# Tuning a minibinder against a PaaI family thioesterase

The target is a PaaI family thioesterase from Betaproteobacteria, possibly one domain of the full protein.

Target sequence: MSTHAPPQAHPQPFPIAIPFAHHLGLQFYGATEDRAEVRVWLQPPHLNGWGVAHGGLLLTMMDISMALAARSGHQEGPGVATIELKTSFLRPAEGELRGIGTVLQRTVSMAFCEGRVLNAQGDLCAHATATFKFLGGVSAPARPPR

Starting binder, 71 residues: PSKRPGETNEEFARRLIGAKILYQGQVVTPYWAELLPDGEAVSLSFKMKDPQGKEIRVFAALYVDDIIVVN

In silico complex, binder last:
Amino acid sequence: MSTHAPPQAHPQPFPIAIPFAHHLGLQFYGATEDRAEVRVWLQPPHLNGWGVAHGGLLLTMMDISMALAARSGHQEGPGVATIELKTSFLRPAEGELRGIGTVLQRTVSMAFCEGRVLNAQGDLCAHATATFKFLGGVSAPARPPR
Amino acid sequence: PSKRPGETNEEFARRLIGAKILYQGQVVTPYWAELLPDGEAVSLSFKMKDPQGKEIRVFAALYVDDIIVVN
Repeated sequence: MSTHAPPQAHPQPFPIAIPFAHHLGLQFYGATEDRAEVRVWLQPPHLNGWGVAHGGLLLTMMDISMALAARSGHQEGPGVATIELKTSFLRPAEGELRGIGTVLQRTVSMAFCEGRVLNAQGDLCAHATATFKFLGGVSAPARPPR
Repeated sequence: PSKRPGETNEEFARRLIGAKILYQGQVVTPYWAELLPDGEAVSLSFKMKDPQGKEIRVFAALYVDDIIVVN
């Protein structure tokens, strides 16, 4: 029997092809209809000239996690495209990092999301807001019963 | 693995829609399944219960060799 882990205890394959995430060594820790998580253990290629996580890495972690959250449960089209992403870098990021994307609101054609990067201590290292467009005429799915 | 002799990974992935599979200790029935471009993992969507018992939609992937189809 192959592994079955508690929710979000172990990495799993990304549920869509993201070559850049693979290149960066990002690991996928699950996506539900409103939330997705990726993680990375920082390696030398991830660092800026000061020896901490490059802002572009943090931005990428949030972009990917927000995009996965936005399309969760919505598989019929080519996915989403980032329209706008604004990031604040709040703390130097070191060690193991968690990128967390959440959906604030969906419309028939767009998703509005929030992203965070946390360090191993749970400190907020970066924060983002973003807007995504559903591609290929795919609208947000009907809300499932709660 | 639950793949059949002579079945391609693509054929296996297609029959997962509507099948019962194990995911993290729960039996789930994917409403979406698609073999990823690398040919090794299947993208899946299904409903399951979270730790508080609330039904949630999950967007996941499993390697073909790790997928267990149940009756």

The target's site spans a proline-rich loop (Q12 to P15), a strand (F28 to T32) leading into E33 and D34, and a helix (L68, R71 to G73) followed by Q75. All structures and binding effects here are model predictions, and experiments could show otherwise. Every mutation is in the binder, and each mutant is compared with the running best, initially the starting design.

1. What do W32T, S43L, A61S and I68F do together? Binder W32 rests against target Q75 and E76, S43 hydrogen-bonds to the target's P15 backbone, and A61 meets target Q12, P13 and P15. Binder I68 has no lasting contact. Prediction: the modelled interaction gets weaker. No reliable pose emerges. Leucine cannot make serine's side-chain hydrogen bond, which may contribute.

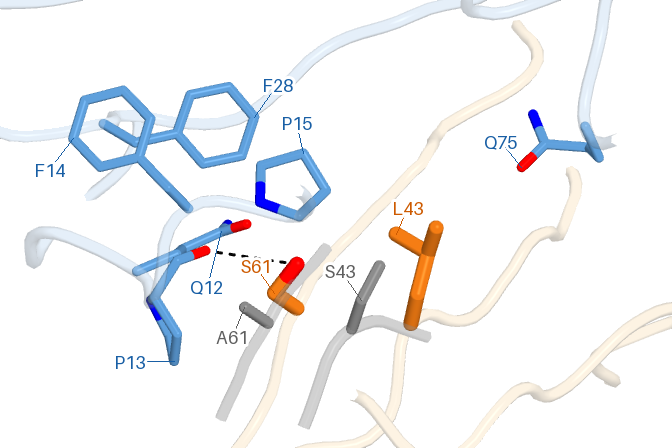
Binder A61S and S43L near target Q12, P13 and P15, with old side chains gray, new ones orange and target residues blue. Dashes in these pictures mark polar contacts in a single prediction; the text goes by what most predictions agree on, which may be fewer bonds.

2. How about V58Q, Y63I, D65L and D66A? Binder V58 grazes target A31 and T32, Y63 leans on target P13, and neither aspartate makes steady contact. Prediction: affinity is expected to fall sharply. The binder's placement becomes uncertain, perhaps partly because an aromatic ring no longer covers the proline.

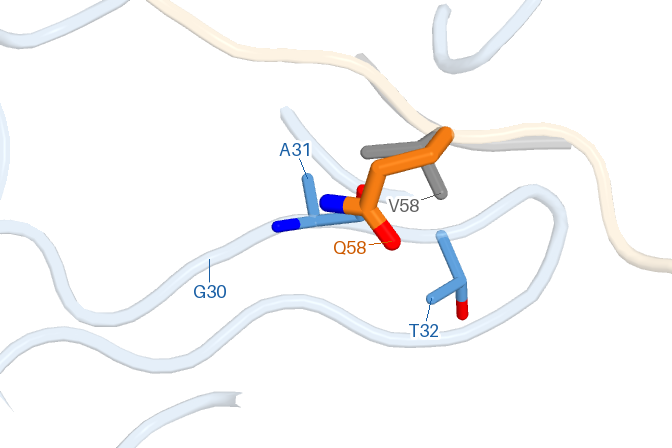
Binder V58Q, overlaid on the earlier pose, beside target G30, A31 and T32.

3. What follows from L36W, P37L, A41F and I68L? Binder L36 touches target P15 and I16, P37 meets target A17, and A41 meets target P13, while I68 has no steady partner. Prediction: the modelled interaction gets much weaker. With no dependable pose, crowding of the target loop by two large rings is only a guess.

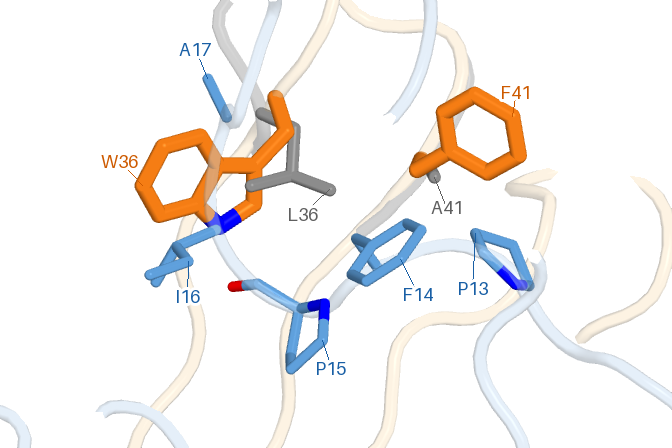
Binder L36W and A41F, overlaid on the earlier pose, along target P13 to A17.

4. Where do L22Y, S45H and V58E lead? Binder S45 hydrogen-bonds to target Q75; L22 brushes target H4, and V58 skims target A31 and T32. Prediction: a large drop in expected affinity. The model cannot settle on a complex, and the blame cannot be divided among the mutations.

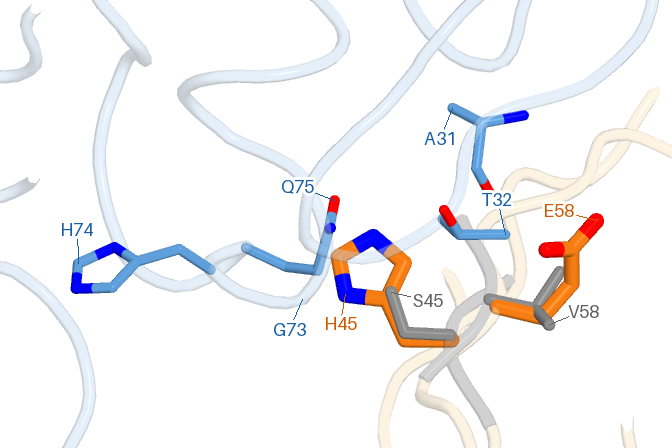
Binder V58E and S45H, overlaid on the earlier pose, near target A31, T32 and Q75.

5. What does S43D do alone? Binder S43 lies against target P15 and hydrogen-bonds to its backbone. Prediction: this one mutation is expected to reduce affinity greatly. No convincing pose remains. Proline's backbone offers only an acceptor, so a donor is probably needed here, and neither charged aspartate nor the earlier leucine supplies one.

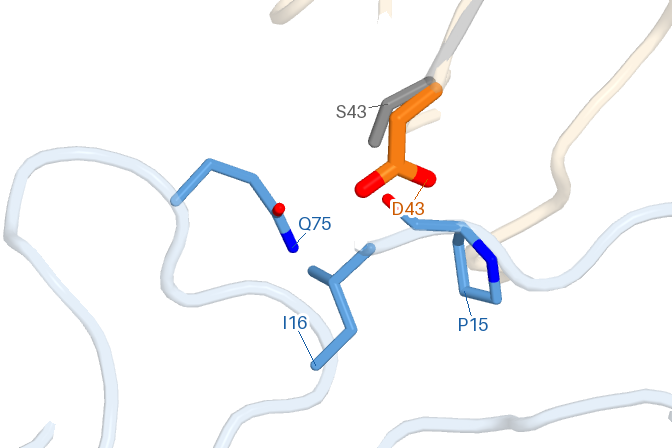
Binder S43D, overlaid on the earlier pose, with target P15, I16 and Q75.

6. What is the effect of L22E, Q24M and R57Q? Binder L22 and Q24 lightly touch target H4, and Q24 also skims Q12. Binder R57 pairs backbones with target E33 and hydrogen-bonds to the target's G73 backbone. Prediction: the modelled interaction weakens substantially. The docking is unresolved, though glutamine's shorter reach could be a factor.

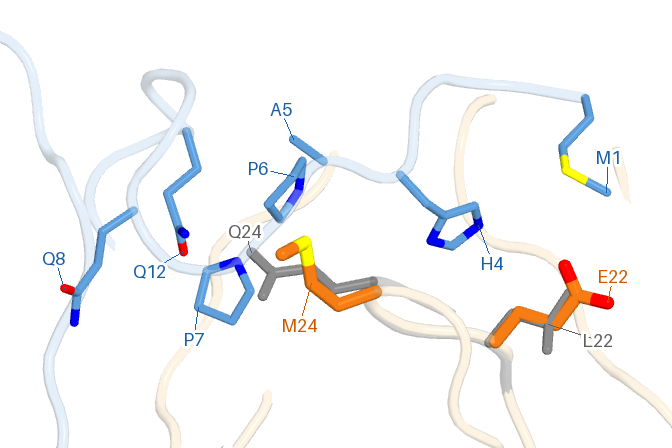
Binder Q24M and L22E, overlaid on the earlier pose, near target H4 and Q12.

7. How do A41M, F59H and Y63W fare? Binder A41 and Y63 both contact target P13. Binder F59 nestles among target P15, I16, R71, S72 and Q75, pairing backbones with target A31. Prediction: expected affinity is far lower. No pose can be trusted, but histidine's polarity may be a poor match for this partly nonpolar recess.

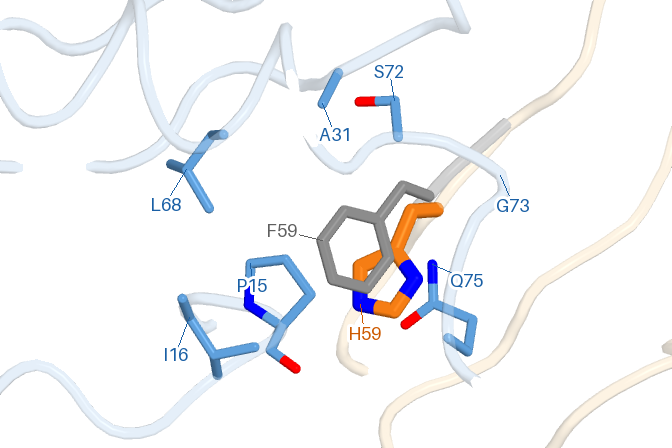
Binder F59H, overlaid on the earlier pose, among target P15, A31, S72 and Q75.

8. What comes of Q24R, L62V, Y63L and I68P? Binder Q24 grazes target H4 and Q12; L62 touches target P13 lightly and Y63 more fully. Binder I68 lacks a regular contact. Prediction: a much weaker modelled interaction. The binding arrangement is unclear. Every replacement of Y63 has accompanied a loss, though never as the sole mutation.

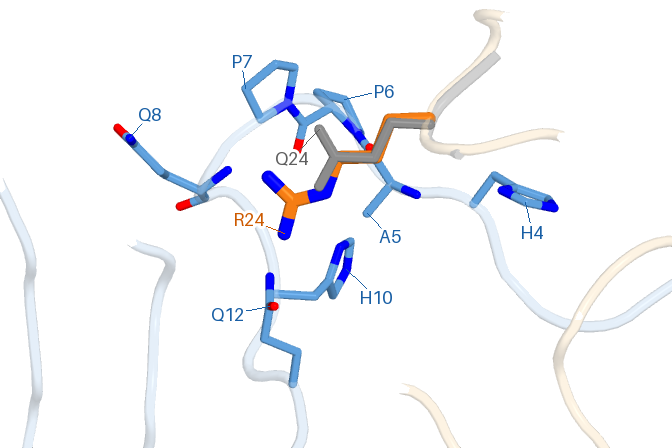
Binder Q24R, overlaid on the earlier pose, near target H4, H10 and Q12.

9. What happens with Y23L, Q24N and L36D? Binder Y23 hydrogen-bonds to target Q12, Q24 brushes target H4 and Q12, and L36 covers target P15 and I16. Prediction: the set is expected to reduce affinity steeply. No firm pose appears. Removing tyrosine's hydroxyl and placing a charge against nonpolar residues are both plausible costs.

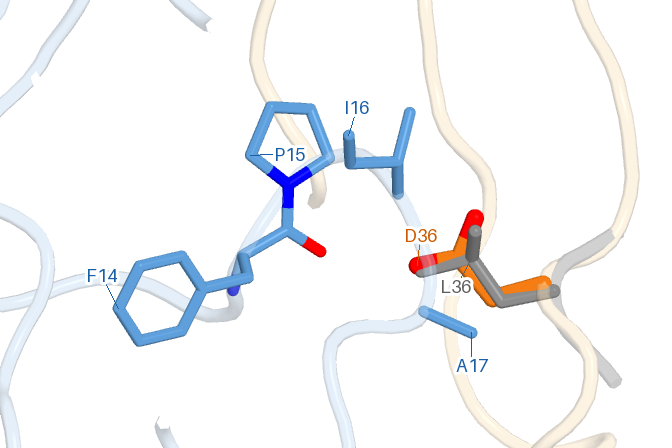
Binder L36D, overlaid on the earlier pose, beside target P15 and I16.

10. How does the binder respond to L22N, Q24L, P37R and F59N? Binder L22 and Q24 skim target H4, P37 touches target A17, and F59 sits between the target's loop and helix. Prediction: the modelled interaction gets far weaker. The complex is again poorly defined. Like histidine, asparagine may be too polar for position 59.

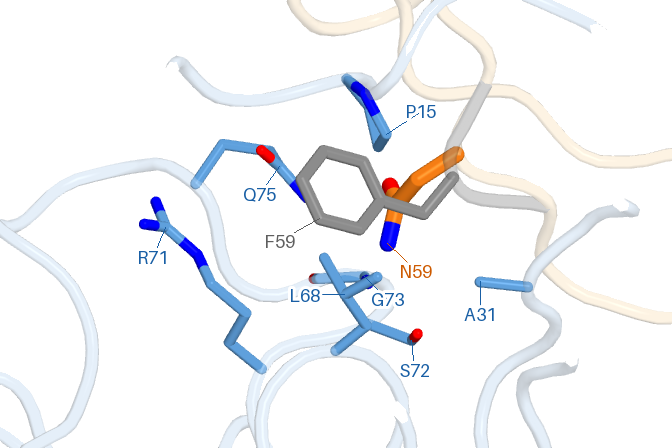
Binder F59N, overlaid on the earlier pose, among target P15, R71 and S72.

11. What about L22H, A61W and D66T? Binder A61 lies against target P13 and P15, its backbone bonded to target Q12. Binder L22 grazes target H4, and D66 has no steady partner. Prediction: expected affinity drops heavily. No credible pose is found; tryptophan may not fit where a methyl group sat.

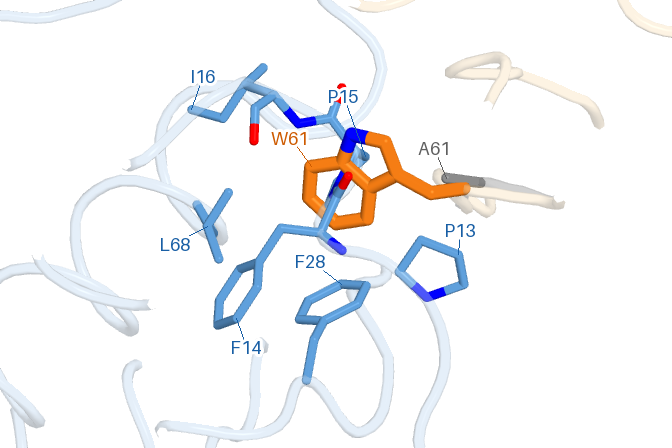
Binder A61W, overlaid on the earlier pose, near target P13, P15 and F28.

12. What does F59L do alone? Binder F59 contacts target P15, I16, R71, S72 and Q75, with a backbone bond to target A31. Prediction: the modelled interaction gets much stronger, and this mutant becomes the running best. Leucine keeps target P15, S72, Q75 and the A31 bond, while the binder shifts and its S45 loses the hydrogen bond to Q75. The shorter contact list does not explain the gain. A compact side chain that stays nonpolar, unlike histidine or asparagine, may simply seat better.

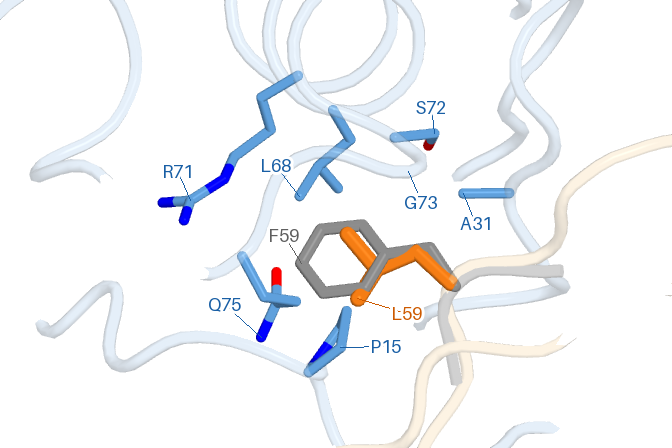
Binder F59L among target P15, A31, R71, S72 and Q75.

13. What results from Y31Q, L36Y and A60D? Binder Y31 brushes target G73, L36 rests on target P15 and I16, and A60 skims target Q12 and P15. Prediction: a steep loss of expected affinity. The pose becomes uncertain. Extra bulk or charge beside the target's prolines could be responsible.

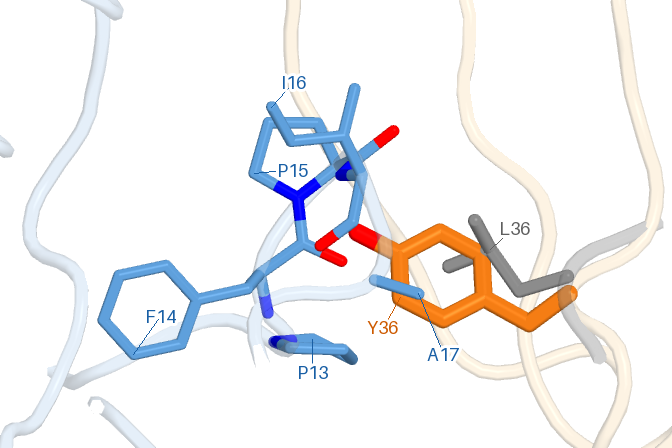
Binder L36Y, overlaid on the earlier pose, along target P13 to A17.

14. How do S45Q, D50N, E55L and R57K play out? Binder S45 now only grazes target Q75, and D50 and E55 lack steady contacts. Binder R57 has backbone bonds and a salt bridge to target E33, and touches target G73 and A142. Prediction: the set is expected to enhance affinity, and all four mutations carry forward. Binder K57 keeps the backbone bonds but loses the salt bridge. Binder Q45, K57 and Y31 gather around target Q75, with Y31 hydrogen-bonding to it, as W32 lets go. Enclosing Q75 may be what helps.

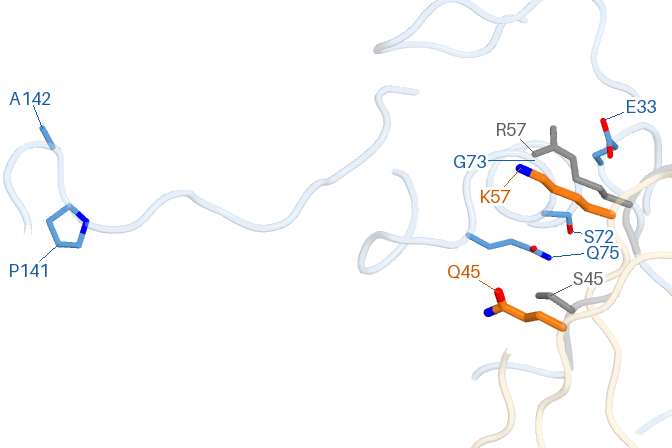
Binder R57K and S45Q with target E33, G73 and Q75.

15. What does I56V change? Binder I56 lies against target T32 and E33. Prediction: the modelled interaction is essentially unchanged, so the running best keeps isoleucine. Valine touches the same residues, suggesting the extra carbon adds little.

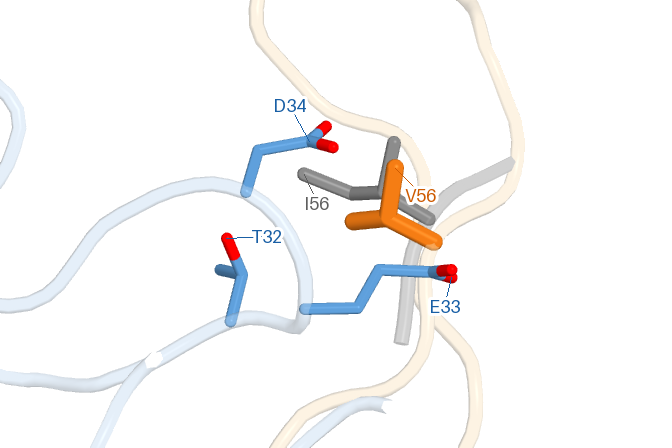
Binder I56V beside target T32, E33 and D34.

16. What if W32Y, I56V and V58A come together? Binder W32 now has no lasting contact, I56 meets target T32 and E33, and V58's backbone bonds to target Q75. Prediction: the modelled interaction gets stronger, and all three join the running best. Their own contacts stay the same, but the pose shifts: binder Y23 settles against target Q12, M48 reaches target T32, and N50 hydrogen-bonds to target D34. Since I56V alone was neutral, the smaller residues at 32 or 58 may allow this reseating.

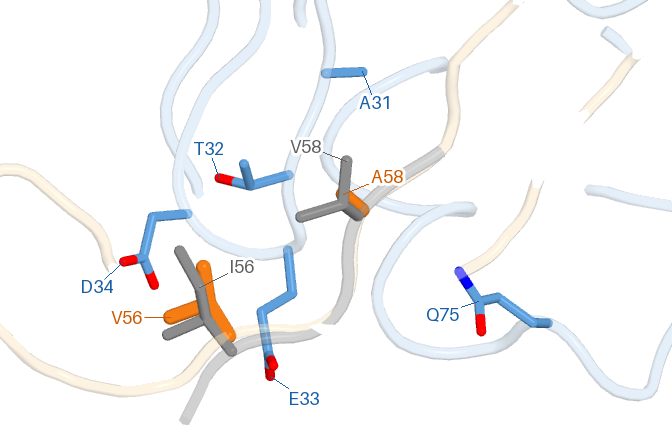
Binder I56V and V58A near target A31, T32, E33 and Q75.

17. What do Q45K, N50K and K57R bring? Binder Q45 touches target Q75, N50 hydrogen-bonds to target D34, and K57 contacts target E33 and Q75. Prediction: these are expected to reduce affinity and are not kept. Binder K50 and R57 form salt bridges with target D34 and E33 respectively. However, binder K45 only grazes Q75, Y31 loses its hydrogen bond there, and the Y23 and M48 packing disappears. The salt bridges apparently do not repay those losses.

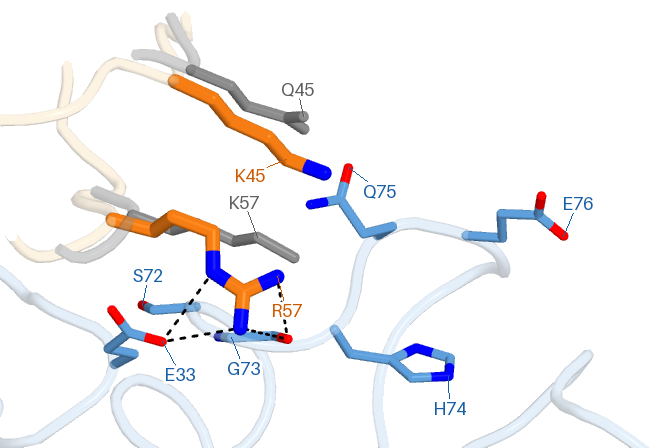
Binder K57R and Q45K near target E33, G73 and Q75.

The best design overall is mutant 16, carrying W32Y, S45Q, D50N, E55L, I56V, R57K, V58A and F59L. Its interface is confidently modelled, and its predicted affinity is far above the starting design's.

Final sequence: PSKRPGETNEEFARRLIGAKILYQGQVVTPYYAELLPDGEAVSLQFKMKNPQGKLVKALAALYVDDIIVVN

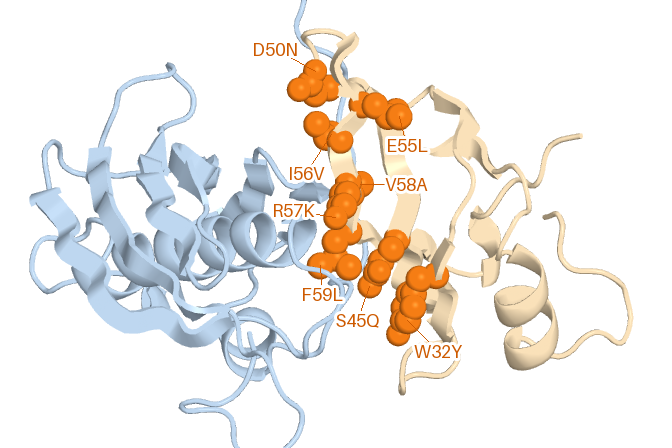
The final complex, target pale blue and binder pale orange, with side chains that differ from the start as orange spheres.

The predictions favor a binder strand whose backbone bonds to the target: K57 to E33, A58 to Q75, L59 to A31 and A61 to Q12. The clearest side-chain preferences are at binder position 59, where compact, nonpolar leucine ends up against target P15 and R71, and at 43, where serine hydrogen-bonds to the target's P15 backbone.

Other preferences rest on combined mutations and are less certain. The target's prolines seem suited to small binder residues at 41 and 61, leucine at 36 and tyrosine at 63, with binder Y23 bonding to target Q12. Target Q75 appears to favor binder Y31, Q45 and K57 around it. Binder M48 and either valine or isoleucine at 56 cover target T32, while binder N50 bonds to target D34. The predictions argue against added bulk or charge beside the proline loop, polar side chains at 59, and salt bridges gained at the expense of the fit around Q75.